Q: How can a nanobody grip a site that mixes oily side chains, charged groups and exposed backbone? The target is a DUF7344 domain-containing protein from Haladaptatus.

Target sequence: MAETRDDQRDDRTAVRRRTGITSSFRRAIQTLGLNALLRLPPEVYDALSSEHRRTVIGYLHENDGKATMAELATHLVTAGVESDEKRARTALRHIHLPKLAEGGLVEWVPHRETVVFGCLMGQ

Starting nanobody: QVQLQESGGGLVQPGGSLRLSCAASGDTFLFIGVGWYRQAPGHQRELVAVKIIQESPEYTESVKGRFTISRDNARKMVYLQMNSLKPEDTAVYYCNAIKLRISPDRPDAEDYWGQGTQVTVSS

Folding the sequences together gives this model.
């Protein structure tokens, strides 16, 4: 059961076995020196697939790598990506910040108001 | 604007060790990957080692167990520890970094490269 459908699984199983087709394909890309975008892990691709999440990352970059939940919610509305701040806060808390954290792009946990870039390379 | 500068290359006898360093300057936000490539005369540039966020380091087969990639975030340094060097390791070694570019429209990624440092393994 090495193949993950990614419907009920946690993100820690994404590094399963090294024998999955995604792992072998990524290794070939890295060996051949292909485009940097093609070398991104799947969870980074997933985190970047949403206009909301890309907008959040852009805001963090422009604001010294940190922001509060309230600031991000306001920005999503101002940028026209969400319709109101209450909806934006709910989406940030339950969808977007968890996915950004899973991709390693932010440091954030539930109940924390501050969101910080997590993109410096880990060990 | 990002710049990478390698150092630590030189002449070493077979079986010896070297540590390559790569100093990064400028905006290192959104660095999501670092790596080392090498190019011997008459050959294409090849991947040696790579570290992508959320993944374990990966190495080309010929250096596995002998080379170790690591980094120091506070000093903005990337390292390649090379042990048990062989004549076949003779090449110019290049530091590479992958910087994520985010906009509301679409994600993109950009490679940055150093100038290279010569490693020569001969008796």
């Amino acid at each position: 059961m090495a193949e993950t459908r990614d419907d009920q699984r946690d993100d820690r199983t994404a590094v399963r076995r090294r024998t999955g087709i995604t792992s072998s394909f990524r290794r070939a890309i890295q060996t051949l020196g292909l485009n940097a975008l093609l070398r991104l892990p799947p969870e980074v691709y997933d985190a970047l697939s949403s206009e909301h999440r890309r907008t959040v990352i852009g805001y963090l970059h422009e604001n010294d790598g940190k922001a509060t939940m309230a600031e991000l919610a306001t920005h999503l509305v101002t940028a026209g990506v969400e319709s109101d701040e209450k909806r934006a806060r709910t989406a940030l808390r339950h969808i977007h910040l968890p996915k950004l954290a899973e991709g390693g792009l932010v440091e954030w946990v539930p109940h924390r108001e501050t969101v910080v870039f997590g993109c410096l390379m880990g060990q | 604007q990002v710049q990478l500068q390698e150092s630590g290359g030189g002449l070493v006898q077979p079986g010896g060790s070297l540590r390559l360093s790569c100093a990064a300057s400028g905006d290192t936000f959104l660095f999501i990957g670092v790596g080392w490539y090498r190019q011997a005369p008459g050959h294409q540039r090849e991947l040696v080692a790579v570290k992508i966020i959320q993944e374990s380091p990966e190495y080309t087969e010929s250096v596995k167990g002998r080379f170790t990639i690591s980094r120091d975030n506070a000093r903005k340094m990337v390292y390649l520890q090379m042990n048990s060097l062989k004549p076949e390791d003779t090449a110019v070694y290049y530091c590479n970094a992958i910087k994520l570019r985010i906009s509301p429209d679409r994600p993109d990624a950009e490679d940055y490269w150093g100038q290279g440092t010569q490693v020569t393994v001969s008796s």

A: It has to cover the oily parts while leaving polar groups with partners. Structures and binding outcomes here are all computed, never measured. Numbering is sequential along each chain. Every swap is in the binder, and each variant is compared with the reference, the best design so far.

Q: Is the target predicted to be bound less tightly after I to Q at position 102 and R to W at 106, in CDR3?

A: Yes, less tightly. Binder I102 rests against target L48 and R54, while binder R106 has no consistent partner. The variant cannot be placed reliably. Glutamine may be too polar there, but either swap could be responsible.

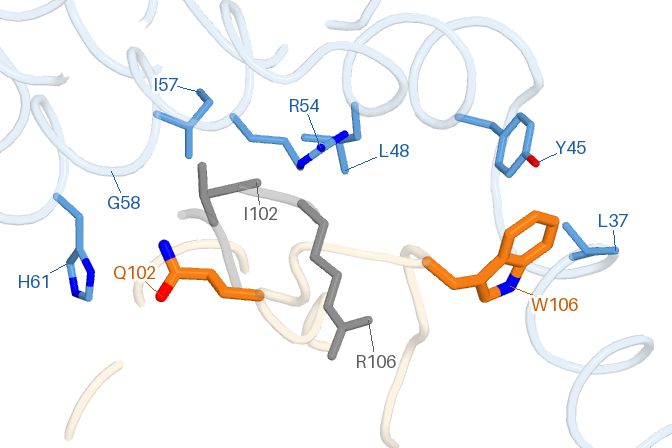
Swaps at 102 and 106 near target L48 and R54, with old side chains gray, new ones orange and target residues blue. Throughout, dashed lines are the polar contacts of just the one model drawn; a bond that most other predictions lack is treated as absent in the text.

Q: What is your estimate for T to E at 28, F to L at 29, E to L at 55 and P to D at 104?

A: Binding weakens, by this estimate, and the pose is uncertain. The swaps remove CDR1's aromatic ring from target H61 and F117, and CDR2's salt bridge to target R26. They also alter a proline whose backbone bonds to target R54. Their effects cannot be separated.

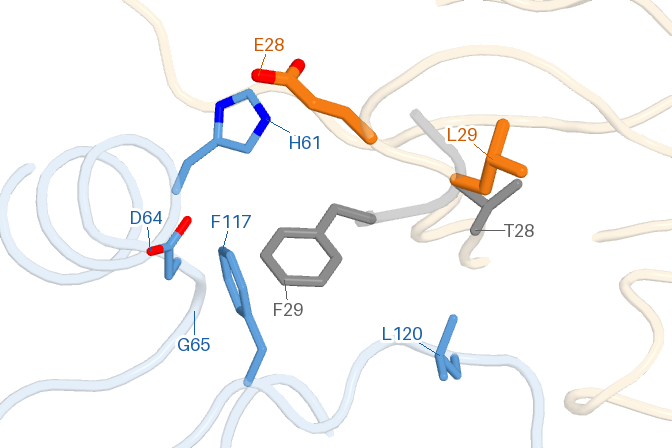
Swaps at 28 and 29, overlaid on the reference pose near target H61 and F117.

Q: Does the binder bind better with F to K at 29?

A: Yes, better in the prediction, so this becomes the reference. Lysine keeps phenylalanine's contacts with target H61 and F117 and adds target D64. A greasy stem with a positive tip plausibly suits this partly aromatic, partly acidic patch.

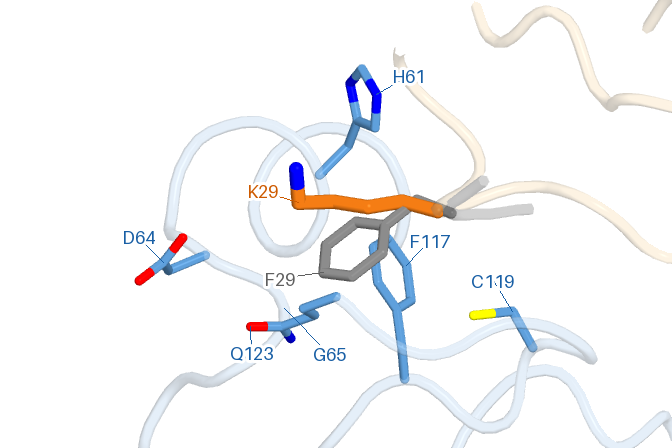
Lysine replacing phenylalanine at 29, beside target H61, D64 and F117.

Q: Does a variant with L to Y at 30 and I to L at 53 gain or lose affinity?

A: It loses a great deal of predicted affinity. Binder L30 lies against target H61 and F117, and binder I53 nestles among target V44, G104, L105 and L120. No dependable pose emerges, so one or both new shapes may fit poorly.

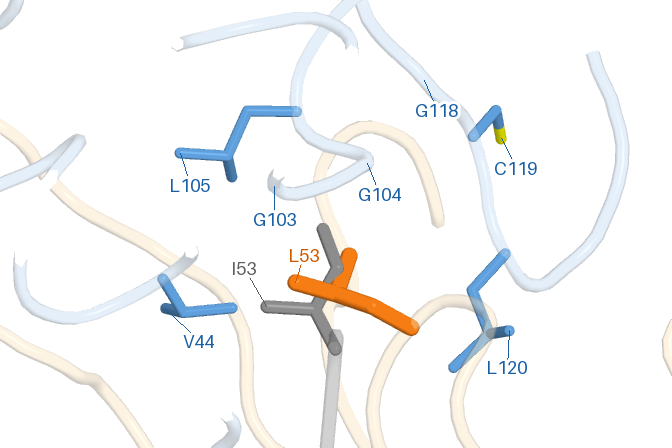
Leucine replacing isoleucine at 53, near target V44, L105 and L120.

Q: Will the target be bound less tightly after G to I at 33 and I to E at 53?

A: Yes, far less tightly in the model, with no trustworthy pose. Binder G33 only grazes target L120, yet may lack room for a side chain. Glutamate at 53 would put a charge in oily surroundings, which is usually costly.

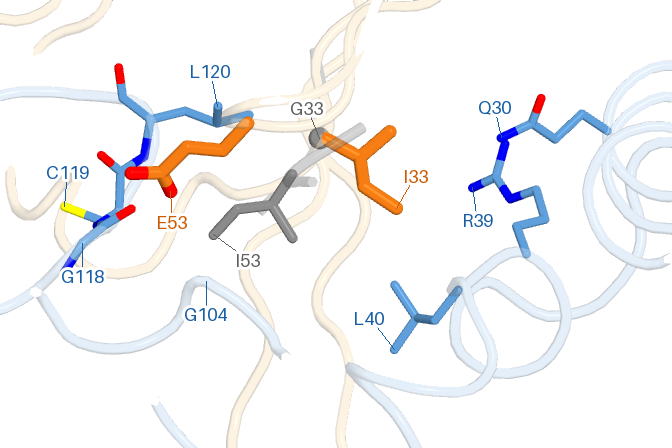
Swaps at 33 and 53, overlaid on the reference pose near target L40 and L120.

Q: Would you estimate that S to T at 103 strengthens, weakens or preserves binding?

A: Weakens, by this estimate. Either side chain just brushes target R54, so local contacts explain little. The binder shifts, however, and its E55 and E58 lose their salt bridges to target R26, although E58 finds target R39.

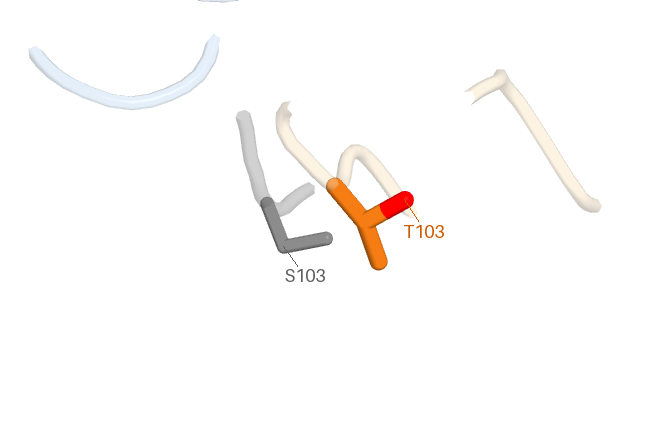
Threonine replacing serine at binder position 103.

Q: Is binding better with that same swap plus F to I at 31?

A: Yes, it is predicted to be better, and both swaps carry forward. Binder I31 retains phenylalanine's backbone hydrogen bond to target L120 and its contact with target M121. Nearby, binder L30 gains target I57 and binder I32 gains target C119. Since threonine alone hurts, isoleucine probably supplies the benefit, perhaps by letting CDR1 settle more snugly.

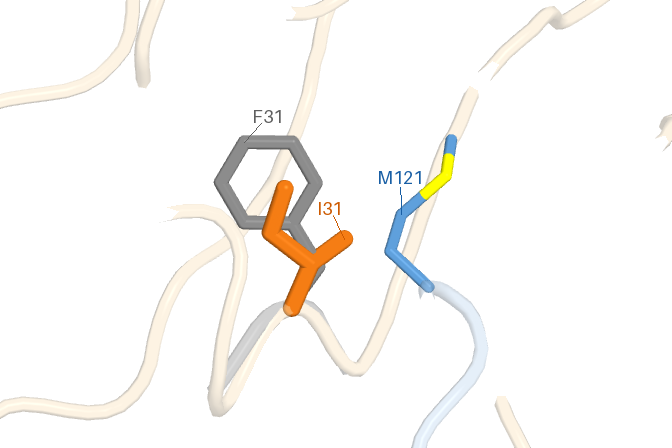
Isoleucine replacing phenylalanine at 31, beside target M121.

Q: Is affinity gained or lost with Y to F at 59 and D to T at 108?

A: Predicted affinity is lost. Position 59 gives up a faint contact with target R27, while 108 still skims target L37. Binder I32 also leaves target C119, and binder Y37 loses a hydrogen bond to target Q30's backbone, suggesting an indirect effect.

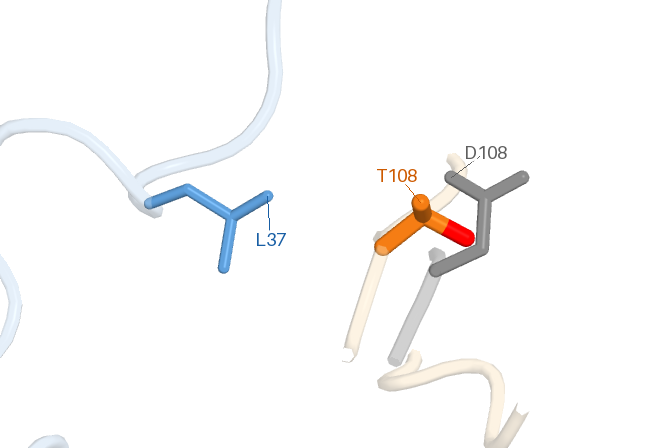
Threonine replacing aspartate at 108, near target L37.

Q: Is the target held less tightly after E to R at 55, I to V at 102, R to E at 106 and D to N at 111?

A: No, more tightly as modelled, making this the reference. In a shifted pose, binder R55 trades the salt bridge with target R26 for hydrogen bonds to the backbone of target L37 and R39. Binder V102 keeps target R54 and I57, binder E106 meets target T22, and binder N111 exchanges a salt bridge with target R39 for contact with target T31. Arginine suits backbone carbonyls, but the credit belongs to the set.

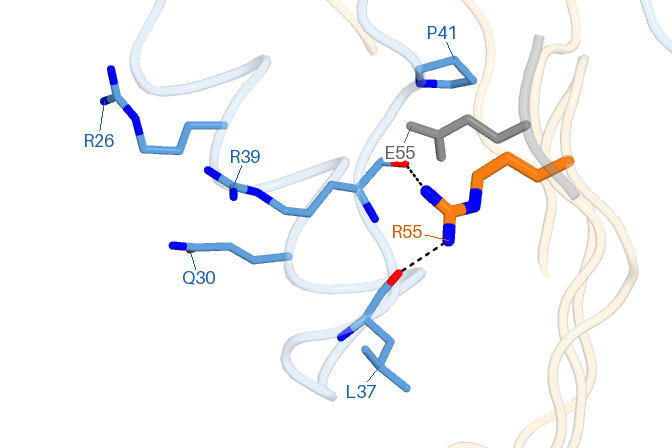
Arginine replacing glutamate at 55, near target R26, L37, R39 and P41.

Q: What is your best estimate for T to Y at 28 and A to I at 109?

A: Weaker binding, by this estimate. Binder Y28 leans on target M121, which threonine hardly reaches, and 109 adds target I29 to its contact with target F25. Yet binder K29 leaves target H61 while forming a salt bridge with target D64. The extra bulk may disturb the fit.

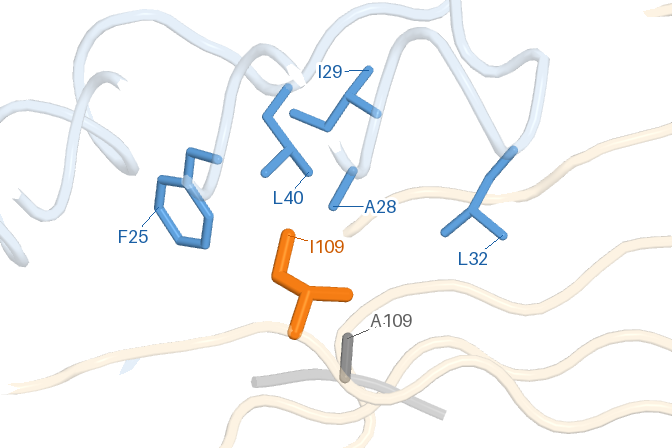
Isoleucine replacing alanine at 109, near target F25 and I29.

Q: Does the binder do better with I to L at 53 alone?

A: No, its predicted binding is far worse. Isoleucine touches target V44 and L120, whereas leucine moves to target L105. The pose shifts, and binder D27 loses its hydrogen bond to target H61. These side chains are isomers, so shape seems decisive: isoleucine branches closer to the backbone.

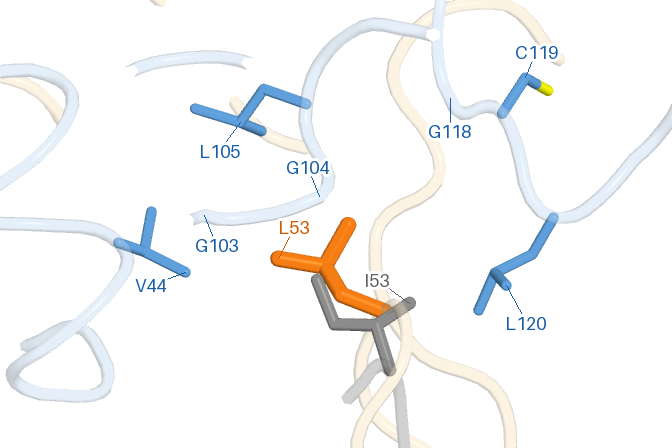
Leucine alone replacing isoleucine at 53, among target V44, L105 and L120.

Q: Does affinity rise or fall with I to L at 52 and L to P at 100?

A: Predicted affinity falls sharply, and no convincing pose remains. Binder I52 contacts target L32, and binder L100 covers target F25 and L48. Proline shortens that reach and constrains CDR3's backbone, a plausible cause, though the other swap may contribute.

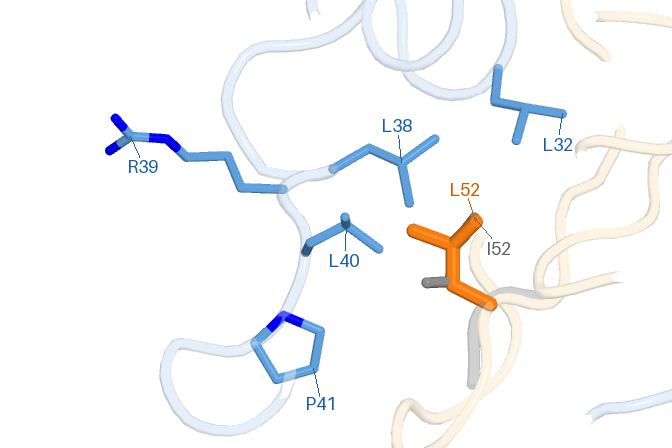
Leucine replacing isoleucine at 52, overlaid on the reference pose near target L32 and L40.

Q: Will binding be less tight after T to V at 28, I to L at both 31 and 53, and N to K at 111?

A: Yes, far less tight in the prediction. Binder V28 and L31 touch target M121, and 111 moves from target T31 to L34. But binder L53 again abandons target V44 and L120, and binder D27 and K29 lose target H61 as the pose shifts. The swap at 53 could account for this, given its effect alone.

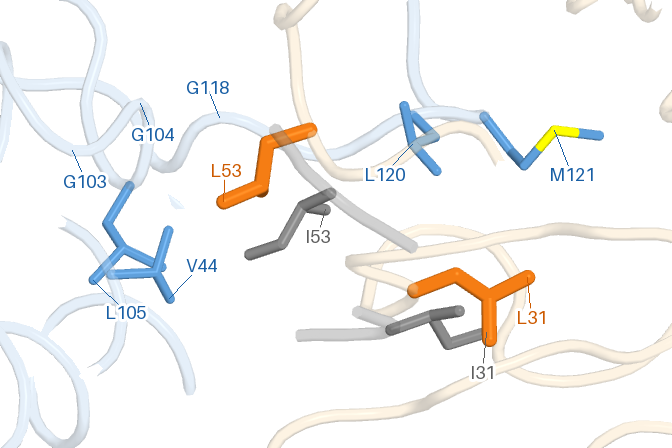
Leucines replacing isoleucines at 31 and 53, near target V44, L120 and M121.

Q: Do you estimate that Q to R at 54 and E to R at 106 strengthen, weaken or preserve binding?

A: They roughly preserve it, by this estimate, so the reference stays. Binder R54 keeps glutamine's hydrogen bond to target E102's backbone and adds a salt bridge to target E43, while 106 loosens from target T22. The changes may cancel, or the bridge may be worth little.

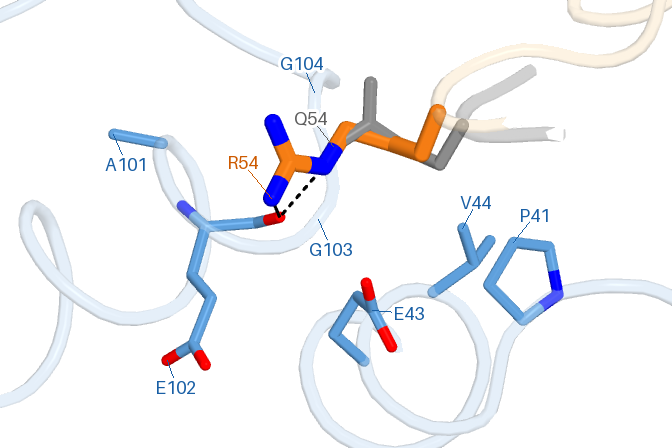
Arginine replacing glutamine at 54, near target E43 and E102.

Q: Is binding better with I to V at 32 and V to L at 34?

A: Yes, better as computed, and both swaps are kept. Binder V32 still touches target L40, while binder L34 presses against target L120 and M121, which valine scarcely reaches. Binder R55 also gains a salt bridge to target E43. Together the swaps seem to put bulk where there is room.

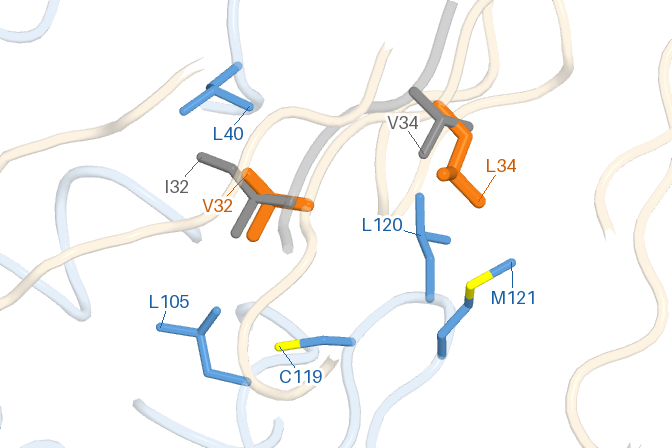
Swaps at 32 and 34, near target L40, L120 and M121.

Q: Is affinity gained or lost with I to F at 31, T to Y at 103, D to I at 108 and A to Y at 109?

A: It is predicted to be lost. Position 31 keeps its contacts, 103 remains marginal and 108 loses its light touch on target F25. Binder Y109 moves from target F25 to L37 and L40, and binder L100 also leaves target F25 as the pose shifts. Added bulk may unseat CDR3.

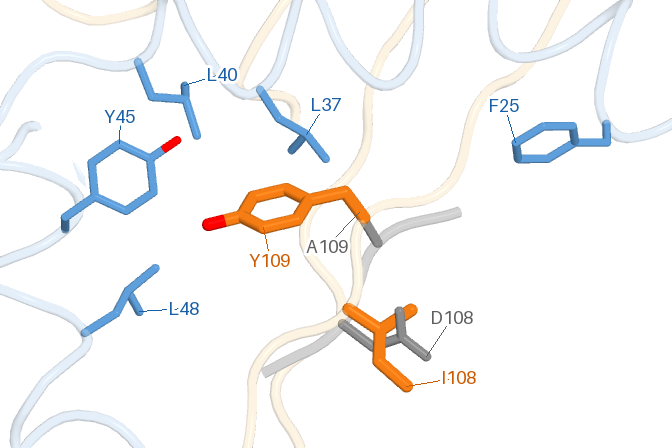
Swaps at 108 and 109, near target F25, L37 and L40.

Q: Which design comes out best?

A: The reference carrying V32 and L34, predicted to bind far better than the start, with a confidently modelled interface. It also retains K29, I31, R55, V102, T103, E106 and N111.

Final sequence: QVQLQESGGGLVQPGGSLRLSCAASGDTKLIVGLGWYRQAPGHQRELVAVKIIQRSPEYTESVKGRFTISRDNARKMVYLQMNSLKPEDTAVYYCNAIKLRVTPDEPDAENYWGQGTQVTVSS

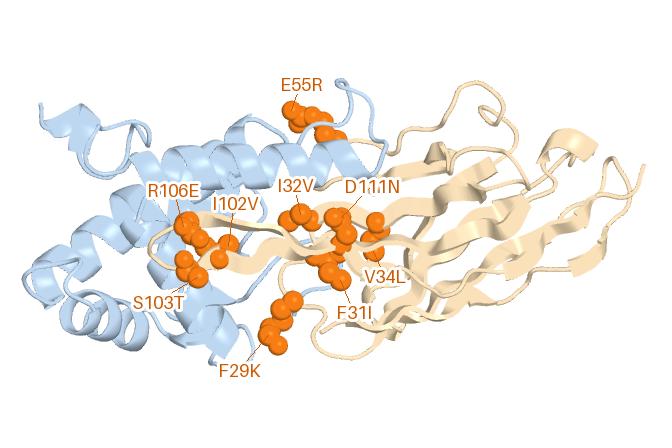
The final complex, with the target pale blue, the binder pale orange and side chains differing from the start as orange spheres.

Q: What does this target want from a binder?

A: The predictions favor carefully shaped aliphatic groups around target L120 and M121: binder I31, with its backbone hydrogen bond, L34 and especially I53. Around target H61, D64 and F117, they favor a long, positively tipped side chain at binder 29, beside hydrogen-bonding D27. Binder Q54 and R55 supply polar partners for target E102's backbone and E43. In CDR3, nonpolar L100, V102 and small A109 cover target F25, L48 and I57, though their individual worth is untested.

The predictions argue most clearly against leucine at binder 53. More tentatively, because these come with other swaps, they disfavor charge at 53, proline at 100, glutamine at 102 and bulk at 33 or 109.